Biochemist: A lone tyrosine stands out among the alanines of this site on a bacterial sulfurtransferase. The target sequence is: MDHHDEEFLRRAQAARARIKEIEPQQVDASLASGAVAIDVREPGEYQKGSLPSARNVALDSITRQIEGVAPDKDAPMVCFCNGGNRGALAAAQLVDLGYTNVQSIAGGLRAYQKANDTSESSA

The starting nanobody, numbered sequentially rather than by an antibody scheme, is: QLQLVESGGGLVQAGGSLRLSCTASGSVILMGWFRQGPGKEREFVAVIWWESGRTYYVDSVKGRFTISRDNAKNTLYLQMNSLKSEDTAVYYCAAKDPFYPGYAYWGKGTRVTVSS

Folding the sequences together gives this model.
């Protein structure tokens, strides 16, 4: 892992100190109540599958695009990526933009999928 | 503009069943049922994500209510079994706007009265 990857992880950890994470098991309840779901992965990742009803706004596009996608800054919002790092960074940017009710999925889409799959086939 | 039309409400005895329907005039992504009992705030009952068929229910109706949809008819259903007096409410069909939080589109409601 080079210095670039280490800096990314350091920034993600710093972002987690400033934002709220939602546990994967609680995500469906939040979405059912009407929260806006934002997939902050790249479009190619999004096209392979995402949370139901999620909109795609890549991390590097948040500042430019998020107000057009989610104009109500007080609305409950859940953002996510695959593993949680980009989601935490996006949530921190959203907080800086004045979004007051933002959560990032702890462990991202992988954790969400694992939580929903474990009720499952272990018989 | 998306329009939602509910039907199926009525008077039913405790322990009975009732099926609500809601027809949407256009494309939907997330639809559900909410209810407002006498003197109470409107509360979540059940939702279905249209494309996947994934559902989510409030705990008080699990095992008694089943939400479903018919893609061909663009129609949402709520099958309500083992009805209790606590289920007495005006039931609202709602649909989410993909750009805005919450549920932007609401039907006018259909009244369900559960008598003992």
């Amino acid at each position: 892992m080079d210095h670039h990857d280490e800096e990314f992880l350091r920034r993600a950890q710093a972002a987690r100190a400033r934002i709220k994470e939602i546990e994967p098991q609680q995500v469906d309840a939040s979405l059912a109540s009407g929260a806006v779901a934002i997939d902050v992965r790249e479009p190619g990742e999004y096209q392979k599958g995402s949370l139901p009803s999620a909109r795609n706004v890549a991390l590097d596009s948040i500042t430019r695009q998020i107000e057009g996608v989610a104009p109500d800054k007080d609305a409950p919002m859940v953002c996510f990526c695959n593993g949680g790092n980009r989601g935490a960074l996006a949530a921190a940017q959203l907080v800086d933009l004045g979004y007051t009710n933002v959560q990032s999925i702890a462990g991202g889409l992988r954790a969400y999928q694992k939580a929903n799959d474990t009720s499952e086939s272990s018989a | 503009q998306l329009q939602l039309v509910e039907s199926g409400g009525g008077l039913v005895q405790a322990g009975g069943s009732l099926r609500l329907s809601c027809t949407a005039s256009g494309s939907v992504i997330l639809m559900g049922w909410f209810r407002q009992g006498p003197g109470k705030e409107r509360e979540f009952v059940a939702v279905i994500w249209w494309e996947s068929g994934r559902t989510y229910y409030v705990d008080s109706v699990k095992g008694r209510f089943t939400i479903s949809r018919d893609n061909a008819k663009n129609t949402l259903y709520l099958q309500m079994n083992s009805l209790k007096s606590e289920d007495t409410a005006v039931y609202y069909c709602a649909a989410k706007d993909p750009f805005y939080p919450g549920y932007a589109y609401w039907g006018k409601g259909t009244r369900v009265t559960v008598s003992s």

Structural biologist: Every structure and binding effect here is a computational prediction, with no experimental measurement behind it. Mutations are always in the binder.

Biochemist: Is Y56S predicted to strengthen or weaken binding?

Structural biologist: The start has no reliable pose, so Y56 has no known partners, but the mutation is predicted to weaken binding. The mutant cannot be placed either, leaving the loss unexplained.

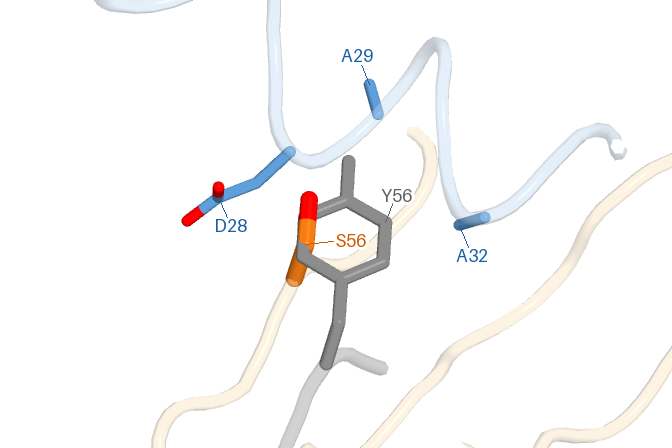
Y56S near target D28, A29 and A32, with the old side chain gray, the new one orange and target residues blue. The close-ups each come from a single predicted structure, whose polar contacts are dashed; some don't hold up in repeat predictions, and the text doesn't count them.

Biochemist: Is P101A, also without contacts to go on, a gain or a loss?

Structural biologist: A predicted gain, and it becomes the current lead. A pose emerges with A101 against target A75. Removing proline's ring may let the loop settle.

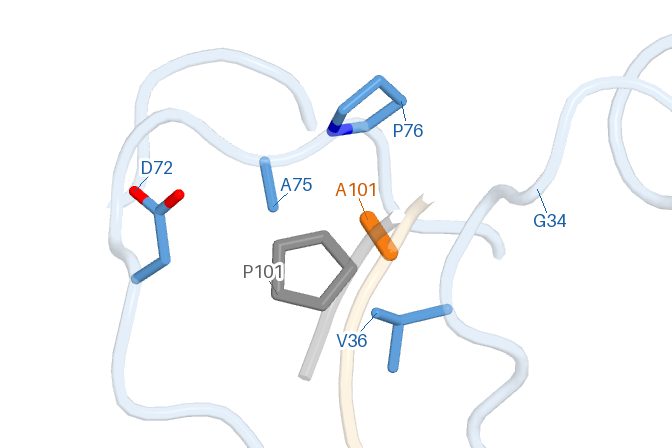
P101A near target V36, D72 and A75.

Biochemist: Y56 now rests on target D28, A29 and A32, while G102 forms a backbone hydrogen bond with target G34. Is Y56S with G102Q tolerated?

Structural biologist: No, predicted affinity falls sharply, and no dependable pose remains. Either mutation could be responsible.

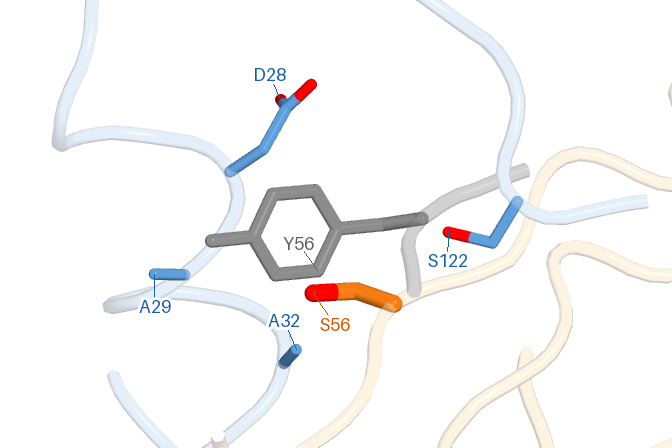
Y56S near target D28, A29 and A32.

Biochemist: Y100 lies against target P71, and A101 against target A75. Would Y100K with A101G help or hurt?

Structural biologist: Hurt, in the model, and the pose becomes uncertain. Losing the ring or the methyl might loosen the loop, but their effects cannot be separated.

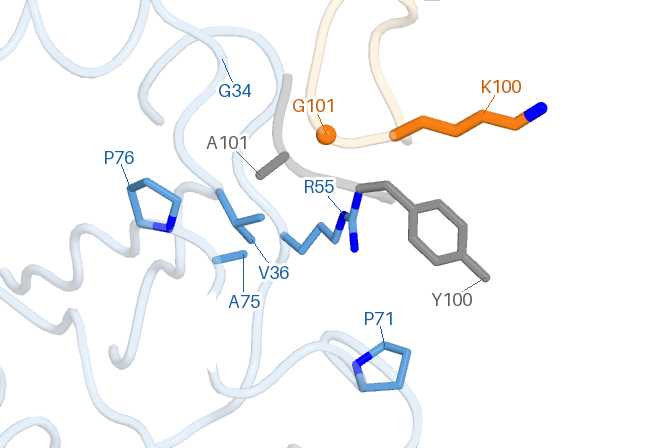
Y100K and A101G near target P71 and A75.

Biochemist: How does Y56S alone affect recognition, now that the tyrosine covers target D28, A29 and A32?

Structural biologist: Predicted recognition suffers greatly, with no trustworthy pose left. This arrangement seems to need the ring lying on the target helix, which could also account for the loss alongside G102Q.

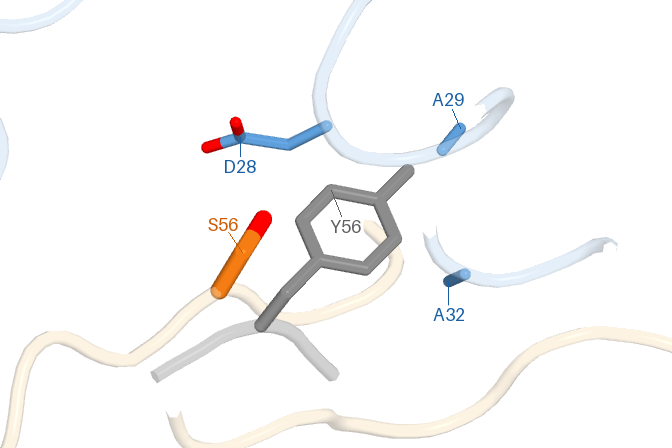
Y56S beside target D28, A29 and A32.

Biochemist: Does A101T, at the contact with target A75, strengthen or weaken binding?

Structural biologist: It is predicted to weaken it greatly, and the binder cannot be reliably placed. Threonine's branched side chain may fit poorly where alanine's methyl sits comfortably.

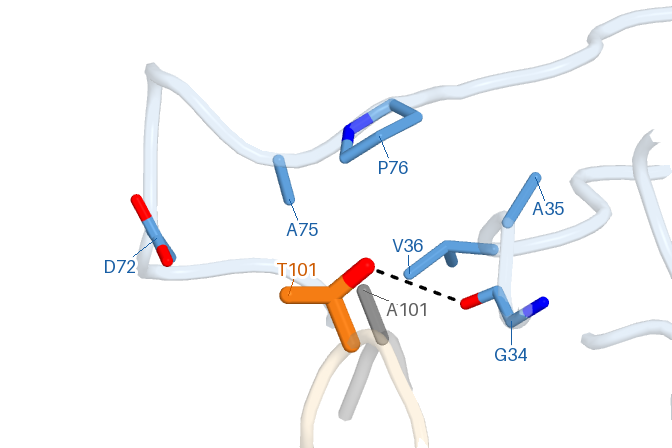
A101T near target V36, D72 and A75.

Biochemist: W49 touches target L31, A32 and P52. Is W49F a gain or a loss?

Structural biologist: A computed loss. Phenylalanine keeps L31 and P52 but gives up A32, so in this pose the smaller ring apparently covers too little.

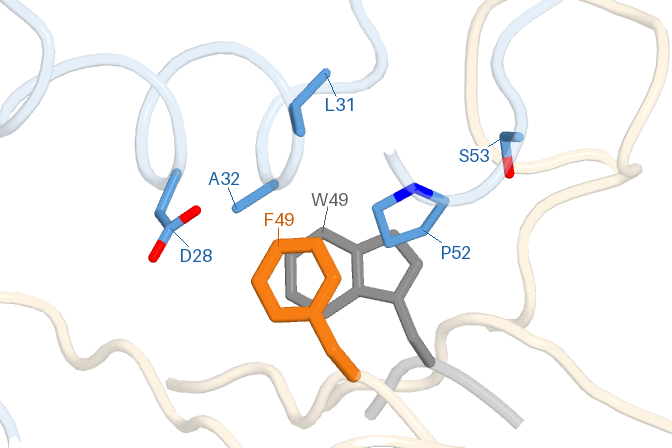
W49F near target L31, A32 and P52.

Biochemist: Is Y100N tolerated, given that the tyrosine leans on target P71?

Structural biologist: Yes, predicted affinity is about unchanged, and the current lead stays. Asparagine only grazes target V36 and P71, suggesting that the ring contributes little.

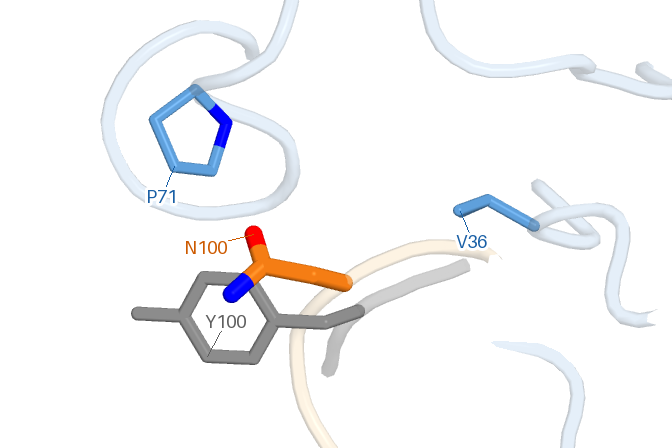
Y100N near target V36 and P71.

Biochemist: K96 sits against target G34. Would K96Q help or hurt?

Structural biologist: It is expected to hurt. Glutamine merely brushes target G34, A35 and S53, and binder F99 loses target R55. Lysine's longer reach may help seat the loop.

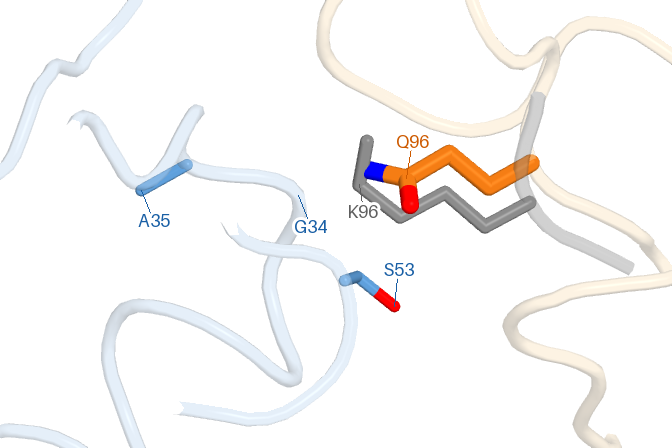
K96Q near target G34, A35 and S53.

Biochemist: P98 skims target S53 and R55, and G102 has its backbone bond to target G34. What do P98E and G102Q together do to recognition?

Structural biologist: Modelled recognition suffers badly. Without a credible pose or either single mutant, the cause stays open.

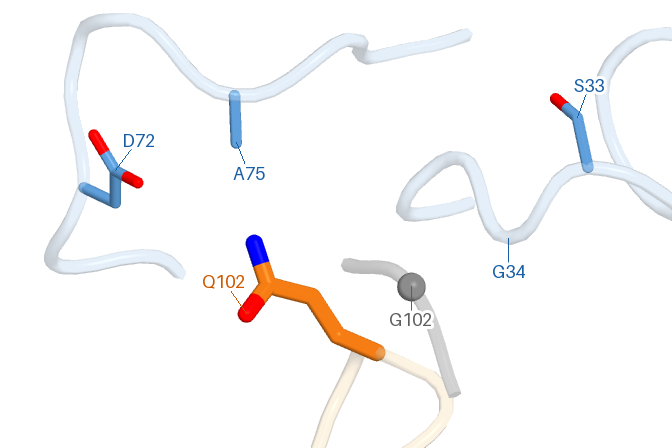
G102Q laid onto the earlier design's pose, near target G34, D72 and A75.

Biochemist: Y103 contacts target A32 and S33 and hydrogen-bonds to the A32 backbone. Does Y103G strengthen or weaken binding?

Structural biologist: It is predicted to strengthen it greatly, and joins P101A in the current lead. The pose shifts, and G103 bonds backbone to backbone with target G34. Binder L30 gains target L31 and A32, and binder F34 gains A32. Meanwhile binder F44 and V47 leave A32, and Y56 leaves target A29. The bulky tyrosine may have been preventing a closer backbone fit, despite its own contacts.

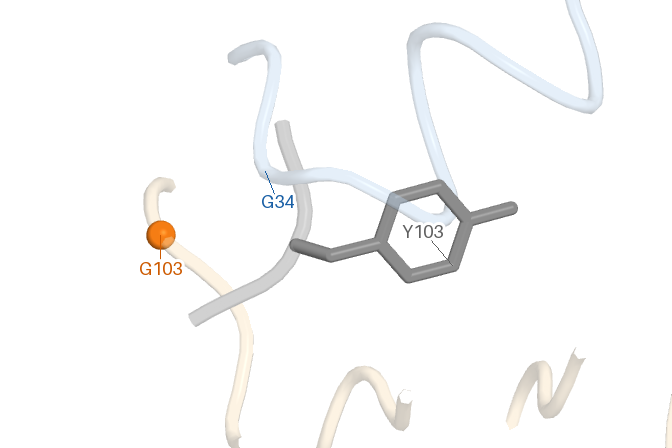
Y103G near target G34, with the old binder laid onto the new pose.

Biochemist: Y56 now lies on target Q25 and bonds to its backbone, while G102 hardly reaches target G34 and V36. Is Y56S with G102Q a gain or a loss here?

Structural biologist: A predicted gain, and both enter the current lead. Q102 nestles against target V36, A70, D72 and A75, hydrogen-bonding to the D72 backbone. S56 only grazes target Q25 and D28, and A101 loses target R55. The shifted pose plausibly makes room for glutamine and depends less on tyrosine, though neither mutation is isolated here.

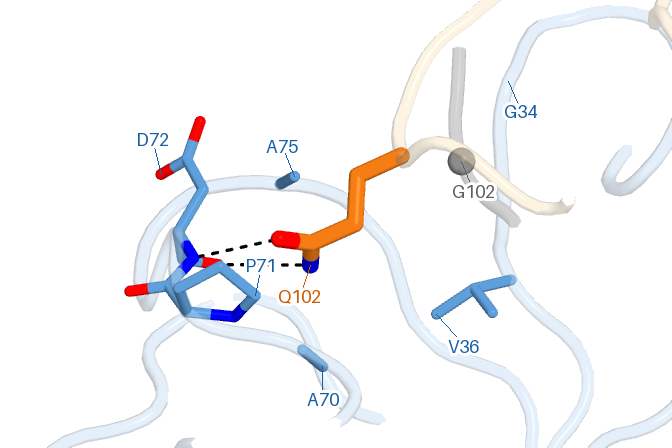
G102Q among target V36, A70, D72 and A75.

Biochemist: L30 touches target L31 and A32. Is L30I tolerated?

Structural biologist: Yes, computed affinity is about the same, so leucine stays. Isoleucine keeps A32 and trades L31 for target D28, while binder F34 gains target A29. Either aliphatic shape seems to serve.

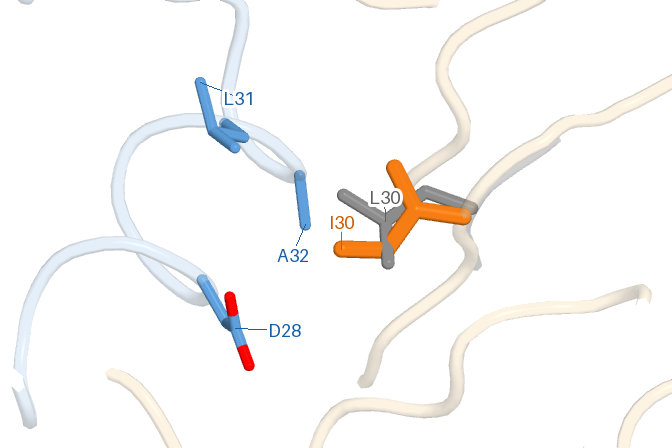
L30I near target D28, L31 and A32.

Biochemist: W49 now contacts target D28, L31 and P52, with a hydrogen bond to D28. Would W49F help or hurt in this setting?

Structural biologist: Help, by prediction, and it joins the current lead. Phenylalanine keeps those partners without the bond. S56 now meets D28 and hydrogen-bonds to it, and binder F44 regains target A32, although binder A104 loses target S33. The smaller ring may let serine take over the polar role, an option missing when position 56 is tyrosine.

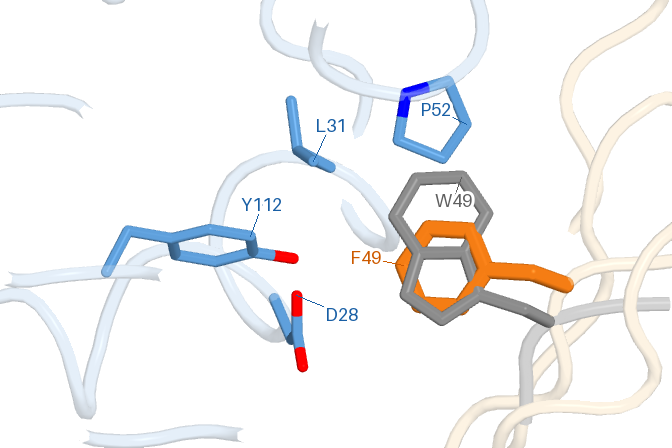
W49F near target D28, L31 and P52.

Biochemist: Q102 spans target V36, A70, D72 and A75. How does Q102V affect recognition?

Structural biologist: Predicted recognition suffers. Valine retains only V36, binder F44 loses target A32, and K96 loses its bond to the target G34 backbone. Valine is probably too short, and has no amide to bond with D72.

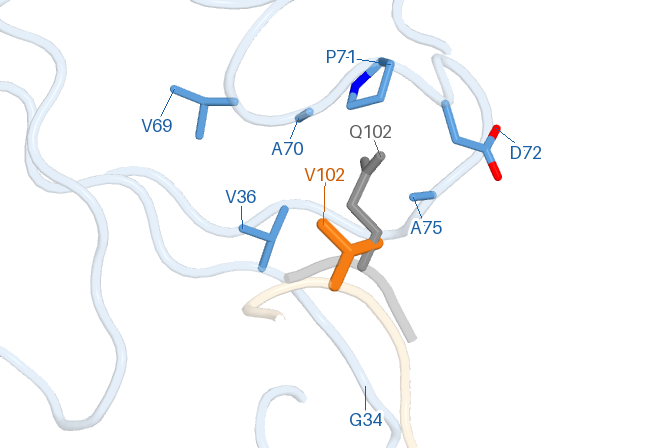
Q102V near target V36, A70, D72 and A75.

Biochemist: V47 is back against target A32. Does V47M strengthen or weaken binding?

Structural biologist: Neither; predicted binding stays about the same, and valine is kept. Methionine adds target D28 while binder F44 loses A32, so the changes may cancel.

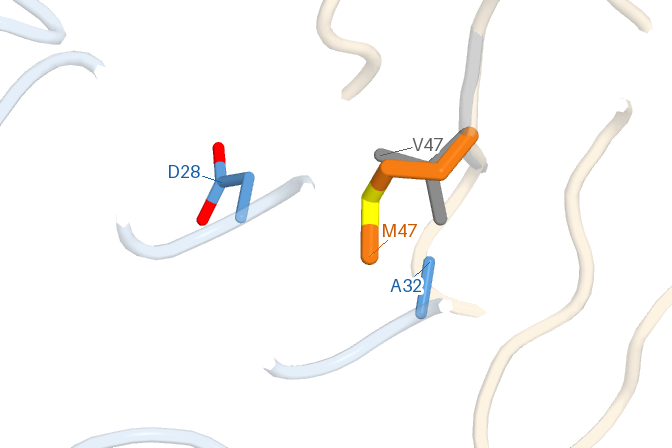
V47M near target D28 and A32.

Biochemist: R54 forms a salt bridge with target D28, hydrogen-bonds to target Y112 and N116, and touches target E120. S56 also bonds to D28. Is R54L with S56K a gain or a loss?

Structural biologist: A large predicted loss. L54 keeps only E120, while K56 forms its own salt bridge with D28 and bonds to target N116 and S119. Relocating the charge apparently cannot replace the arginine and serine network, though the blame cannot be divided.

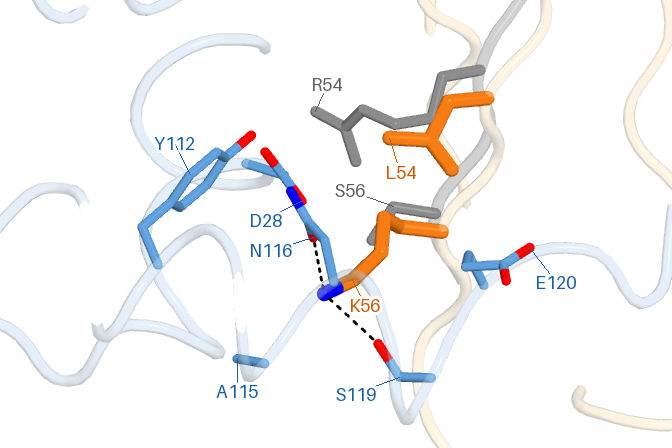
R54L and S56K near target D28, Y112, N116 and E120.

Biochemist: I29 rests on target S53, and L30 on target L31 and A32. Is I29P with L30V tolerated?

Structural biologist: No, modelled affinity drops steeply. Both new residues make only glancing contact, K96 loses its bond to target G34, and Q102 no longer presses against target D72. Proline may distort the loop, valine may fall short, or both.

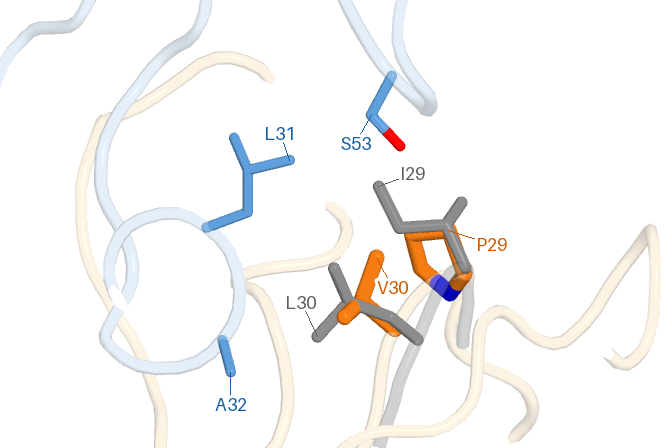
I29P and L30V near target L31, A32 and S53.

Biochemist: F49 covers target D28, L31 and P52. Would F49L help or hurt?

Structural biologist: Hurt, the prediction says. Leucine holds only P52, binder F44 leaves target A32, and S56 loses its packing against D28. New contacts from binder I29, V47 and G53 do not appear to compensate. A flat ring probably suits this patch better.

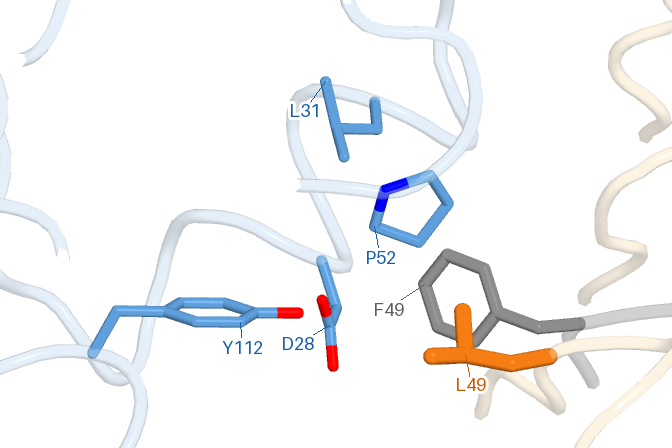
F49L near target D28, L31 and P52.

Biochemist: Which design comes out best overall?

Structural biologist: The one carrying W49F, Y56S, P101A, G102Q and Y103G. It is predicted to bind far better than the start, with a confidently modelled interface. Its sequence is: QLQLVESGGGLVQAGGSLRLSCTASGSVILMGWFRQGPGKEREFVAVIFWESGRTSYVDSVKGRFTISRDNAKNTLYLQMNSLKSEDTAVYYCAAKDPFYAQGAYWGKGTRVTVSS

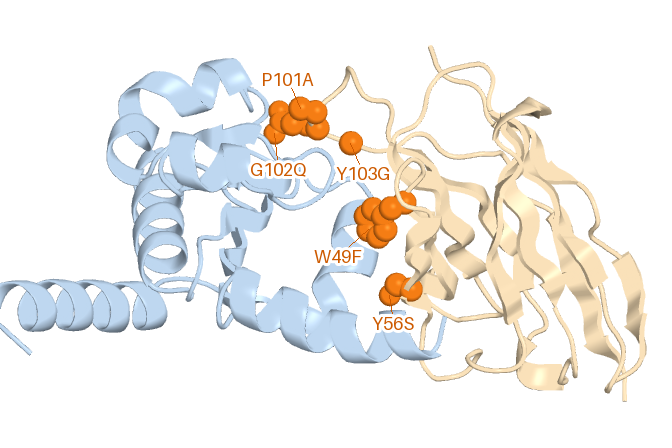
The final complex, with the target pale blue, the binder pale orange and side chains that differ from the start as orange spheres.

Biochemist: What does this target want from a binder?

Structural biologist: The predictions favor hydrophobic cover around target A32, supplied by binder L30, F34, F44 and V47, with some latitude at 30 and 47. Position 49 prefers an aromatic ring against target L31 and P52, specifically phenylalanine in the final pose. Target D28 is well served by binder R54 and S56, with the arginine also reaching target Y112 and N116.

Along the target's loops, they favor hydrogen bonds to backbone: glycine at 103 and lysine at 96 for target G34, and a long, polar glutamine at 102 for target D72. Alanine is the best residue tried at 101.

They argue against tyrosine at 103, threonine at 101, valine at 102, glutamine at 96 and leucine at 49, and against the pairs R54L with S56K and I29P with L30V. These preferences depend on the pose, so a mutation that hurts predicted binding in one arrangement can deserve another look once the binder shifts.